# Tuning a nanobody against an Asgard thioesterase domain

The target is a thioesterase domain-containing protein from the Asgard group of archaea, and the sequence used here may be just one domain of it. The site takes in its N-terminal helix, the loop that follows, and a neighbouring patch from later in the chain.

Target sequence: MNNEEVLLAMQSGKIPAPPIAKLLGMQLKDVSKGCVIMEMEATKEHWNPMHTLHGGVMCDLADAAMGSAFFTTLDADESYTTVDLHIKFLKPVVTGKIIASATVIKRGKRLGYIECDLRNDEGELIAKADSSCIVLRNE

Starting nanobody: EVQLVESGGGLVQAGGSLGLSCSASGLDISYAYNGWYRQAPGKQREFVARINYRGSTNYADTVKGRFTISRDNAKNTVYLQMNSLKPEDTAVYYCSSQYPGNEPYWGQGTLVTVSS

Modelled complex:
């Protein structure tokens, strides 16, 4: 199986999703090489004390989407780990669907750069993120 | 109910060969990292060999060139061919299977004894 097929098997429930995806209700919406769309439903259970969606939850969704996008670009003998994540929060969210669209911008030999836009159900940009990942080899 | 069952262990003379099998049920090895580990008496469990879901293999330095991991996805079975066996290869051998992003499953183990 290639990495895209593994993600599609998680999406369909053929194999289990990672525990964090189950905990937060994150779901894969679309998978292609270097591009992943994930979504989740924001509820009162995700609120900060100000009664809006906790920024850390948006970080989790963005990180999962960007990591999954990078995962699809790996060769057979490769794995990866995330080195950094930056996010800008642009619009508060109370409840509703949020959609993370991640794209691998650069896939170098050892380092990857990924961007992610988070949007609400109306298509408004609610956050913008980027991340660096490193390629790991077990030879 | 995930189950991994190792078989093929036994007593073998030094320099000999032995083939191990790991039959899986309740999971699909074609999506998993599949591996063999071993534990000698009084020692920590150590890595032996791994085959990932893309077919790439990795071996411990102590077994390179002597051991070969393989799989049959249709039979949902992972194999370890052990050649040129040495007394220090004596251990209980465990198979493992792990979906990406999840915890591994372990078998019960099969004993390999290499006599001089």
């Amino acid at each position: 199986m290639n990495n895209e097929e593994v993600l599609l098997a998680m999406q369909s429930g053929k194999i289990p999703a990672p525990p964090i995806a189950k905990l937060l209700g994150m779901q894969l919406k679309d998978v292609s090489k270097g591009c992943v769309i994930m979504e989740m439903e924001a509820t009162k259970e995700h609120w900060n004390p100000m009664h809006t969606l906790h920024g850390g939850v948006m970080c989790d969704l963005a990180d999962a989407a960007m990591g999954s996008a990078f995962f699809t670009t790996l060769d057979a003998d490769e794995s990866y780990t995330t080195v950094d994540l930056h996010i800008k929060f642009l619009k508060p969210v109370v409840t509703g669907k949020i959609i993370a669209s991640a794209t691998v911008i650069k896939r170098g030999k050892r380092l990857g750069y990924i961007e992610c836009d988070l949007r609400n159900d109306e298509g408004e940009l609610i956050a913008k993120a980027d991340s660096s990942c490193i390629v790991l080899r077990n030879e | 109910e995930v189950q991994l069952v190792e078989s093929g262990g036994g007593l073998v003379q030094a320099g000999g060969s032995l083939g191990l099998s790991c039959s899986a049920s309740g999971l699909d090895i074609s999506y998993a990292y599949n591996g063999w580990y071993r534990q000698a008496p009084g020692k920590q469990r150590e890595f032996v060999a791994r085959i990932n879901y893309r077919g790439s293999t990795n071996y411990a330095d102590t077994v390179k060139g002597r051991f070969t991991i393989s799989r049959d996805n249709a039979k949902n079975t992972v194999y370890l061919q052990m050649n040129s066996l040495k007394p220090e290869d004596t251990a209980v051998y465990y198979c493992s299977s792990q979906y990406p992003g999840n915890e591994p499953y372990w078998g019960q183990g099969t004993l390999v004894t290499v006599s001089s």

Numbering runs sequentially along each chain, without an antibody scheme. All mutations are in the nanobody, mostly in its binding loops, CDR1 to CDR3. Each variant is built on and compared with the incumbent, the best design so far. Every structure and binding change here comes from computation, not from experiment.

## R54G, N58M and N102K

Problem: What do R54G and N58M in CDR2 do alongside N102K in CDR3?

Solution: The variant is predicted to bind much more weakly, with no reliable placement on the target. In the incumbent, binder Arg54, Asn58 and Asn102 hydrogen-bond to the target backbone at Leu74, Asn138 and Pro16, respectively. Glycine and methionine lack polar groups for this job, and lysine has a different reach, so several anchors may go at once.

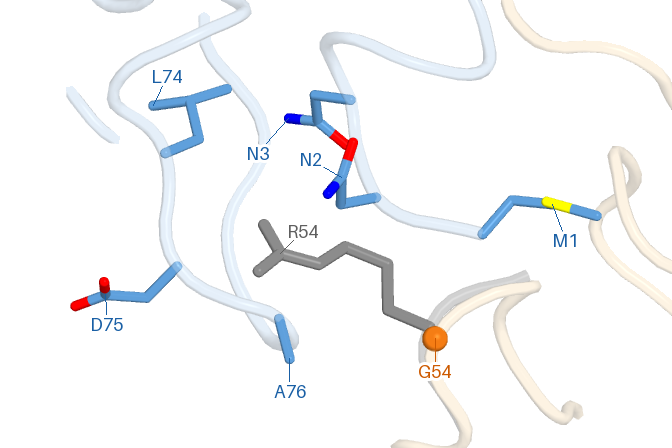
R54G near target Asn2, Leu74 and Ala76, overlaid on the incumbent's pose, with the old side chain gray, the new orange and the target blue. The close-ups each come from a single predicted structure, whose polar contacts are dashed; some don't hold up in repeat predictions, and the text doesn't count them.

## Y31D and Y53L

Problem: Can Y31D in CDR1 and Y53L in CDR2 stand in for two tyrosines?

Solution: Predicted binding is far worse, and the pose is uncertain. Binder Tyr31 lies against target Met1, Val6, Ala9, Lys14 and Ile15, while binder Tyr53 covers target Met1, Asn3 and Val6. Both rings disappear, and a charged aspartate probably suits this largely nonpolar surface poorly.

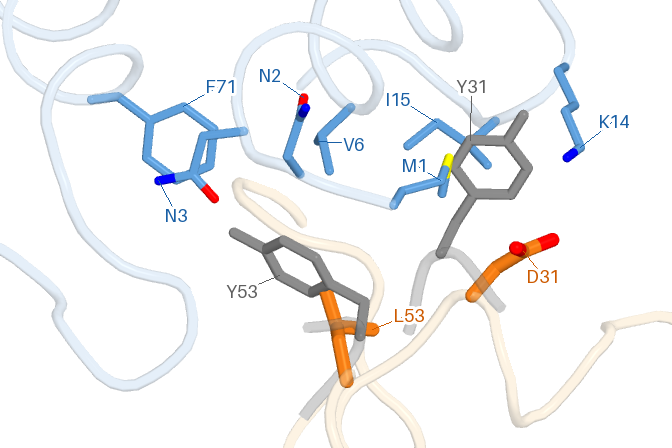
Y31D and Y53L with target Met1, Asn3, Val6, Lys14 and Ile15.

## Y53F and P100I

Problem: How does the nanobody respond to Y53F in CDR2 with P100I in CDR3?

Solution: It is predicted to bind more tightly, and this variant becomes the incumbent. Binder Phe53 gives up tyrosine's hydrogen bond to target Asn3, but keeps its backbone bond to Met1 and reaches Phe71. Binder Pro100 touched target Val6, whereas Ile100 meets Met10 and Phe71. Better hydrophobic packing is a plausible cause, though neither mutation can take the credit alone.

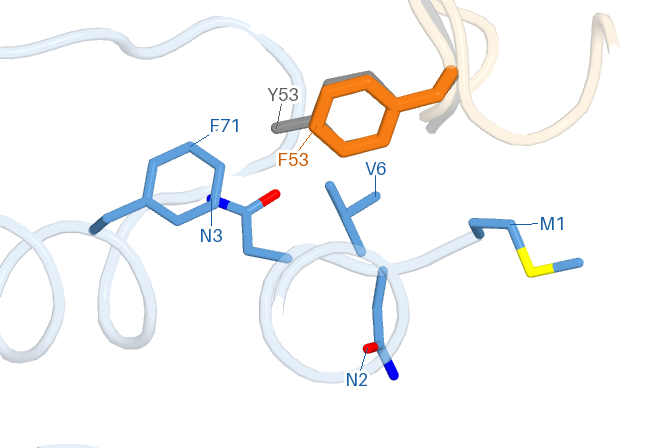
Y53F beside target Met1, Asn3, Val6 and Phe71.

## D28R, S56K and I100T

Problem: What happens with one mutation per loop: D28R, S56K and I100T?

Solution: The variant is predicted to bind worse. Binder Asp28 formed a salt bridge with target Lys14, and arginine puts like charges together instead. Binder Lys56 still touches target Asp77, and Thr100 still meets Met10 and Phe71, though with less nonpolar surface. Nearby, binder Ser30 loses target Met1 and binder Tyr31 loses target Lys14, suggesting that the charge reversal unsettles CDR1.

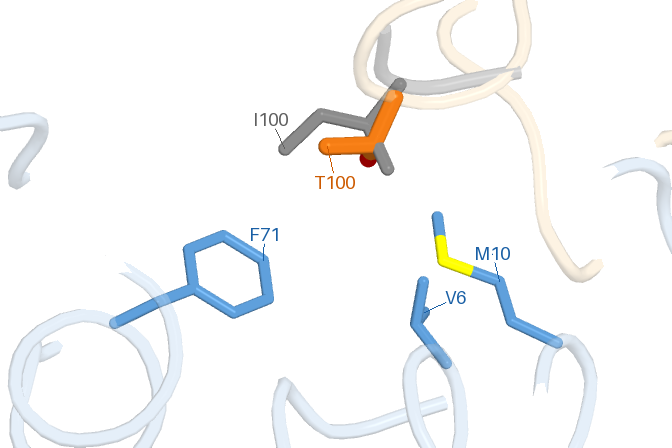
I100T next to target Val6, Met10 and Phe71.

## Y31H, R54Y and G101K

Problem: How do Y31H, R54Y and G101K fare across the three loops?

Solution: Binding is predicted to be much weaker, and no dependable pose emerges. Histidine is smaller and more polar than binder Tyr31. Tyrosine is unlikely to reproduce binder Arg54's hydrogen bonds to target Leu74 and, in this incumbent, Asn3. Lysine adds bulk and charge where binder Gly101 grazed target Pro18 and Pro19. Any of these could contribute.

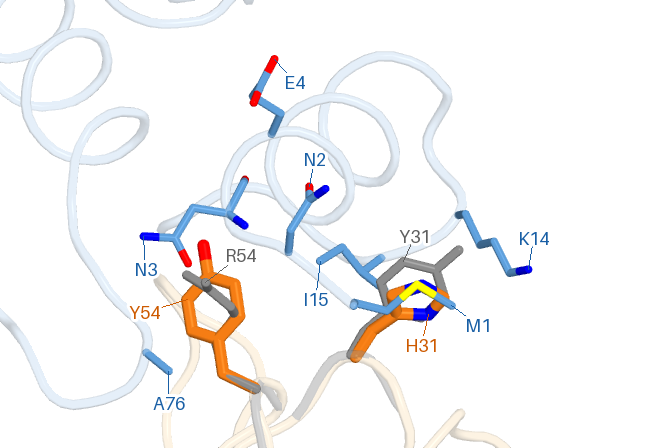
R54Y and Y31H overlaid on the incumbent's pose, with target Met1, Asn3, Ile15 and Ala76.

## R54I and N102W

Problem: What comes of the hydrophobic pair R54I in CDR2 and N102W in CDR3?

Solution: This pair is predicted to bind far worse, with its position unresolved. Isoleucine's side chain cannot make binder Arg54's hydrogen bonds, and bulky tryptophan probably cannot copy binder Asn102's bond to the target Pro16 backbone. Exposed backbone groups generally favour a well-placed polar partner.

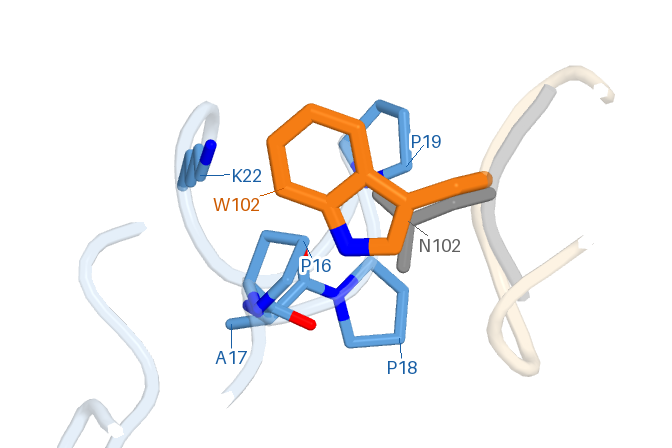
N102W overlaid on the incumbent's pose beside target Pro16, Pro18 and Pro19.

## N52I, Y99F and G101L

Problem: What is the effect of N52I in CDR2 with Y99F and G101L in CDR3?

Solution: The model predicts much weaker binding and cannot settle on a pose. Isoleucine removes the side chain with which binder Asn52 bonded to the target Ala76 backbone. Phenylalanine keeps the ring that binder Tyr99 rested on target Ile15 and Pro16, while leucine may crowd or stiffen CDR3.

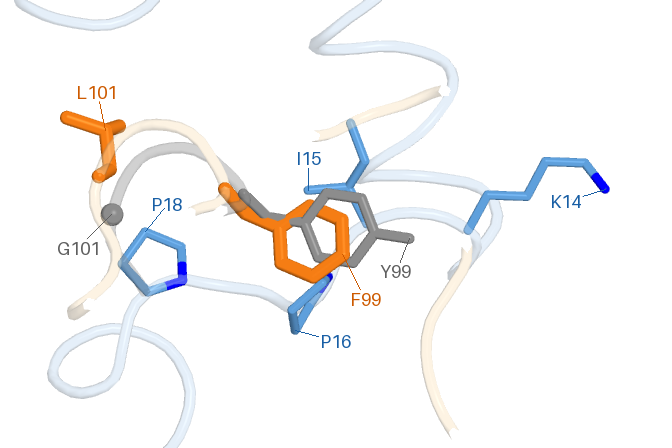
Y99F and G101L near target Ile15, Pro16 and Pro18.

## D28K, S56F and N102L

Problem: Where do D28K, S56F and N102L, one in each loop, leave the design?

Solution: It is predicted to bind much worse. Binder Phe56 adds target Ala76 to serine's contact with Asp77, and binder Leu102 spreads over target Pro16, Pro18 and Pro19. However, the salt bridge to target Lys14 and the hydrogen bond to Pro16 both vanish. The extra packing apparently fails to repay those losses.

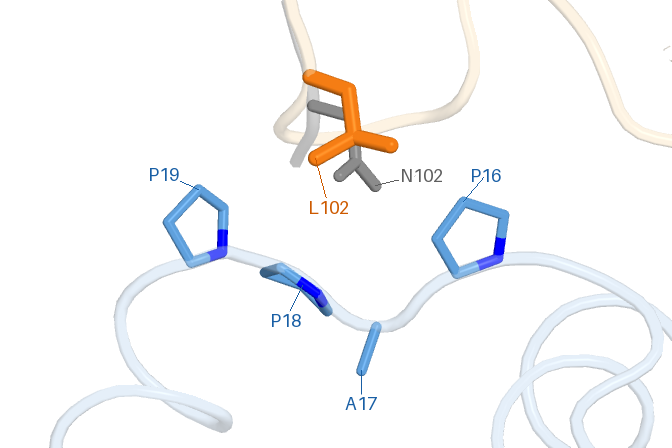
N102L against target Pro16, Ala17, Pro18 and Pro19.

## F53Y and Y99F

Problem: Does it matter if F53Y and Y99F move a hydroxyl from CDR3 to CDR2?

Solution: Yes, the variant is predicted to bind more weakly. Binder Tyr53 regains its hydrogen bond to target Asn3 but loses Phe71, and binder Arg54 stops bonding to that same asparagine. Binder Phe99 keeps tyrosine's contacts with target Ile15 and Pro16. The visible changes point to position 53, although Y99F may contribute.

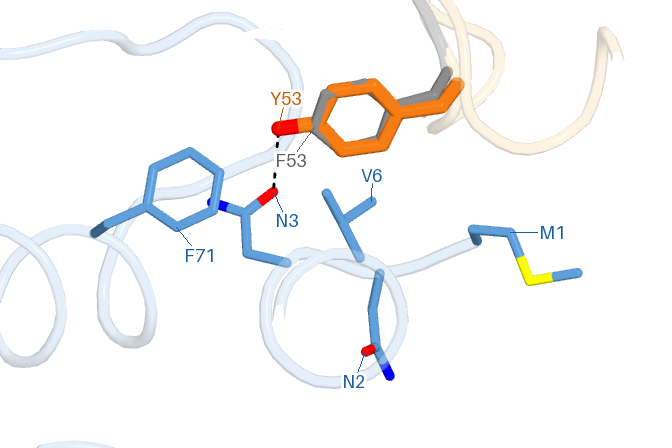
F53Y among target Met1, Asn3, Val6 and Phe71.

## R54N, S56Y and Q98R

Problem: What follows from R54N and S56Y in CDR2 plus Q98R in CDR3?

Solution: The trio is predicted to bind better and becomes the incumbent. Binder Asn54 drops arginine's bonds to target Asn3 and Leu74, and takes over the Ala76 backbone bond from binder Asn52. Binder Tyr56 covers target Ala76 as well as Asp77. Position 98 makes no lasting target contact before or after, and binder Phe53 loses target Phe71. A snugger fit around target Ala76 may explain the gain, but the mutations are not tested separately.

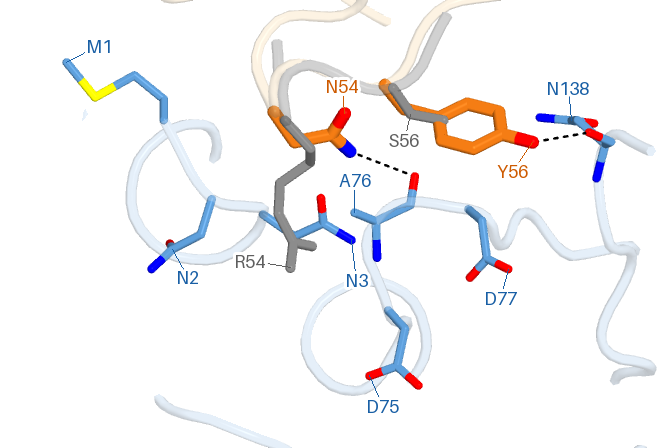
R54N and S56Y near target Asp75, Ala76 and Asp77.

## S30L, F53S and N58D

Problem: How does S30L in CDR1 combine with F53S and N58D in CDR2?

Solution: Predicted binding becomes far weaker. Binder Ser53 retains the backbone bond to target Met1 but loses the ring's packing against Met1, Asn3 and Val6, and binder Tyr31 also loses target Val6. Binder Leu30 touches target Met1 as serine did, and position 58 still only brushes target Asn138. The missing ring is the likeliest cause.

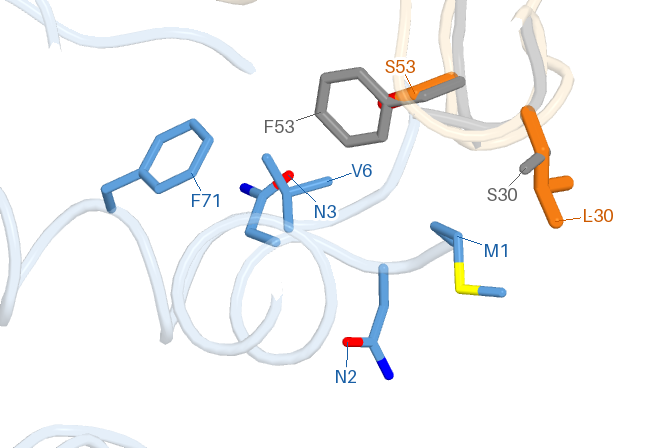
F53S and S30L with target Met1, Asn3 and Val6.

## Y31I and N102V

Problem: Do the branched side chains of Y31I in CDR1 and N102V in CDR3 suit the site?

Solution: The variant is predicted to bind far worse and has no trustworthy pose. Isoleucine is nonpolar, but probably too short to span target Met1 to Ile15 as binder Tyr31 does. Valine also lacks the amide that binder Asn102 offers the target Pro16 backbone.

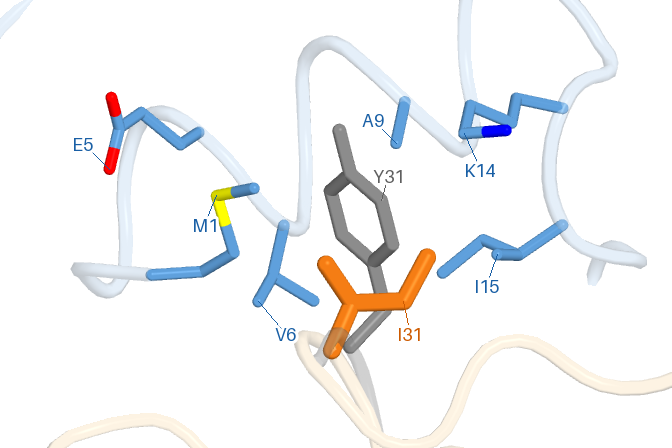
Y31I overlaid on the incumbent's pose, with target Met1, Val6, Ala9 and Ile15.

## Y31H, Y99M and I100W

Problem: What if Y31H in CDR1 accompanies Y99M and I100W in CDR3?

Solution: Much weaker binding is predicted, with an unreliable pose. Binder Tyr31 and Tyr99 both contact target Ile15, and both are replaced here. Tryptophan may also be too large where binder Ile100 meets target Phe71, but these effects cannot be separated.

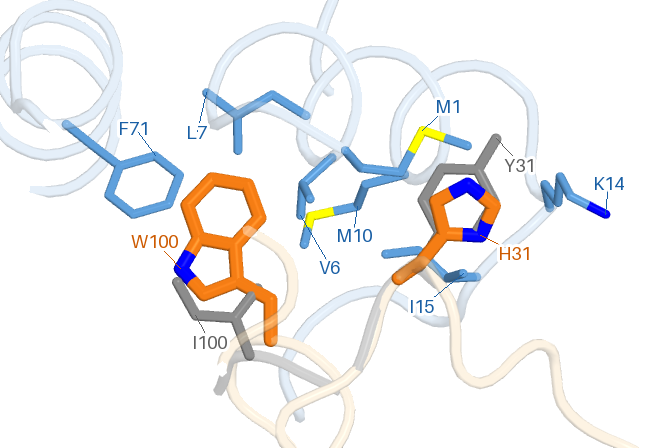
I100W and Y31H overlaid on the incumbent's pose near target Val6, Met10, Ile15 and Phe71.

## N54K, Y99F and G101V

Problem: What does N54K in CDR2 do together with Y99F and G101V in CDR3?

Solution: The combination is predicted to bind much worse. Binder Lys54 bonds to target Asn3 and the Leu74 and Asp75 backbone, while binder Asn52 recovers its bond to target Ala76. Binder Phe99 keeps its contacts, and Val101 meets target Met10, Pro16 and Pro18. These gains leave the result largely unexplained. One clue is that binder Asn102 loses its bond to target Pro16, perhaps because valine shifts the loop.

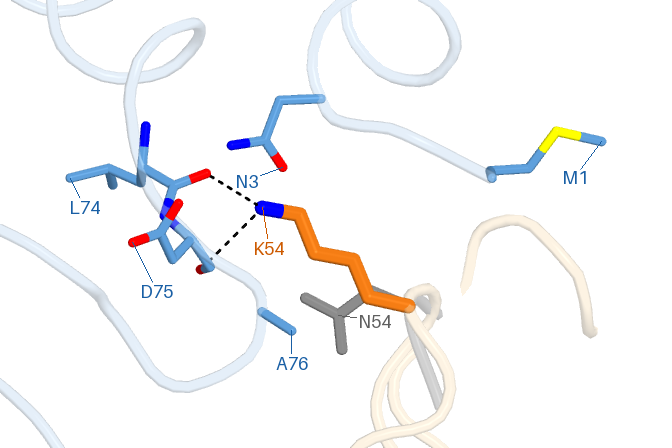
N54K near target Asn3, Leu74, Asp75 and Ala76.

## F53H, Y56D and G101S

Problem: How do the polar mutations F53H and Y56D in CDR2 and G101S in CDR3 perform?

Solution: They are predicted to make binding far weaker, and the placement is doubtful. Histidine is a less hydrophobic cover for target Met1 and Val6 than binder Phe53. Replacing binder Tyr56 with aspartate removes a ring and probably brings negative charge toward target Asp77. Serine may restrict the flexibility of binder Gly101.

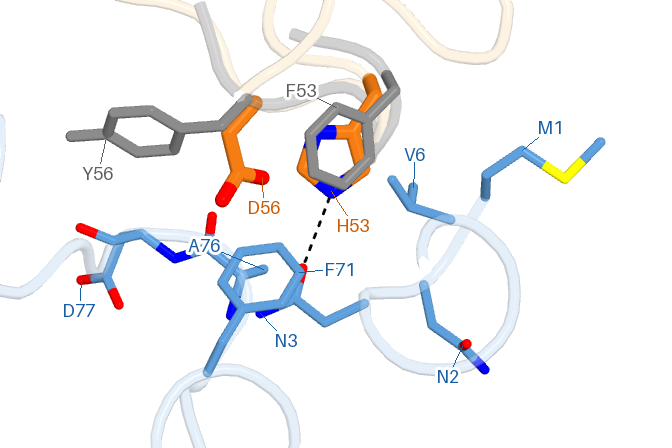
F53H and Y56D with target Met1, Val6, Ala76 and Asp77.

## Y56T and N102S

Problem: What results from the smaller side chains of Y56T in CDR2 and N102S in CDR3?

Solution: The nanobody is predicted to bind much more weakly. Binder Thr56 gains a hydrogen bond to the target Ala76 backbone but gives up tyrosine's packing on Ala76 and Asp77. Binder Ser102 only skims target Pro16 and Ala17, apparently too short to keep asparagine's bond.

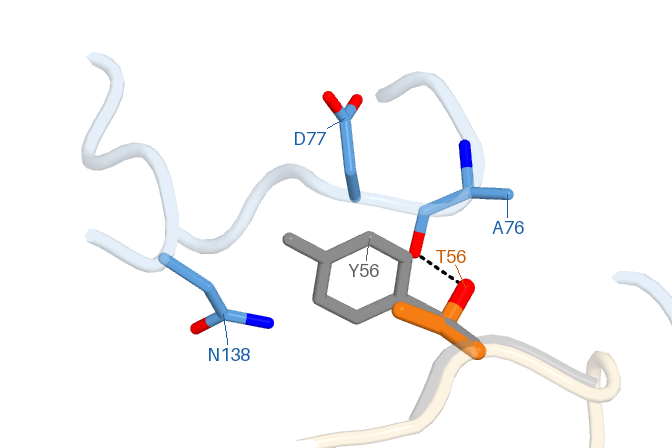
Y56T beside target Ala76, Asp77 and Asn138.

## D28T and Y99D

Problem: What happens when D28T removes an aspartate from CDR1 and Y99D adds one to CDR3?

Solution: Predicted binding is far worse, without a credible pose. Threonine cannot form binder Asp28's salt bridge to target Lys14. Aspartate also replaces binder Tyr99's ring with a charge, probably a poor match for nonpolar target Ile15 and Pro16.

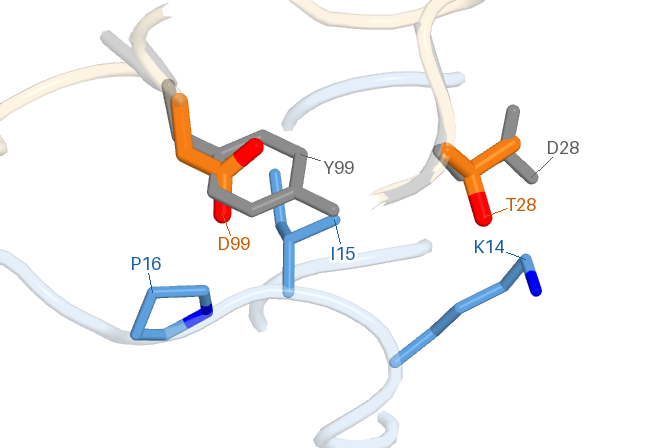
Y99D and D28T overlaid on the incumbent's pose near target Lys14, Ile15 and Pro16.

## What this target wants

The best design carries Y53F, R54N, S56Y, Q98R and P100I. It is predicted to bind much more tightly than the start, with a confidently modelled interface.

Final nanobody: EVQLVESGGGLVQAGGSLGLSCSASGLDISYAYNGWYRQAPGKQREFVARINFNGYTNYADTVKGRFTISRDNAKNTVYLQMNSLKPEDTAVYYCSSRYIGNEPYWGQGTLVTVSS

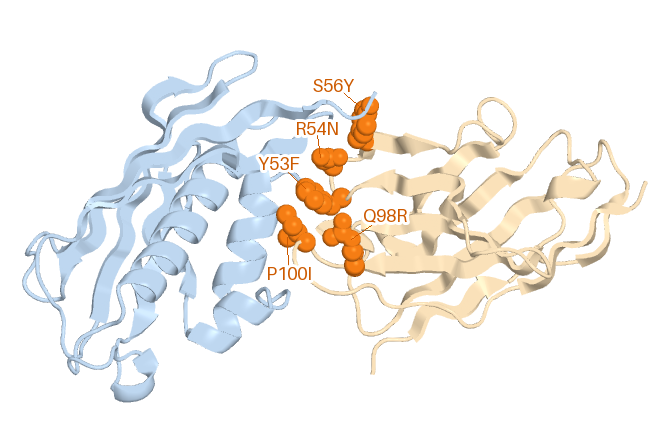
The final complex, with the target pale blue, the binder pale orange and the side chains that differ from the start as orange spheres.

The predictions favour hydrophobic cover for the target's N-terminal region. Binder Tyr31 and Phe53 lie over target Met1 and Val6, binder Tyr99 rests on target Ile15 and Pro16, and binder Ile100 meets target Phe71.

Around that core, they favour precise polar partners: binder Asp28 for target Lys14, and the short amides of binder Asn54 and Asn102 for the target backbone at Ala76 and Pro16. Binder Tyr56 adds a ring over target Ala76 and Asp77.

They disfavour positive charge at binder position 28, smaller or more polar replacements for the rings, anything larger than glycine at 101, and losing Asn102's bond, even for extra contacts elsewhere. Because every variant combines mutations, these preferences remain inferences about individual positions.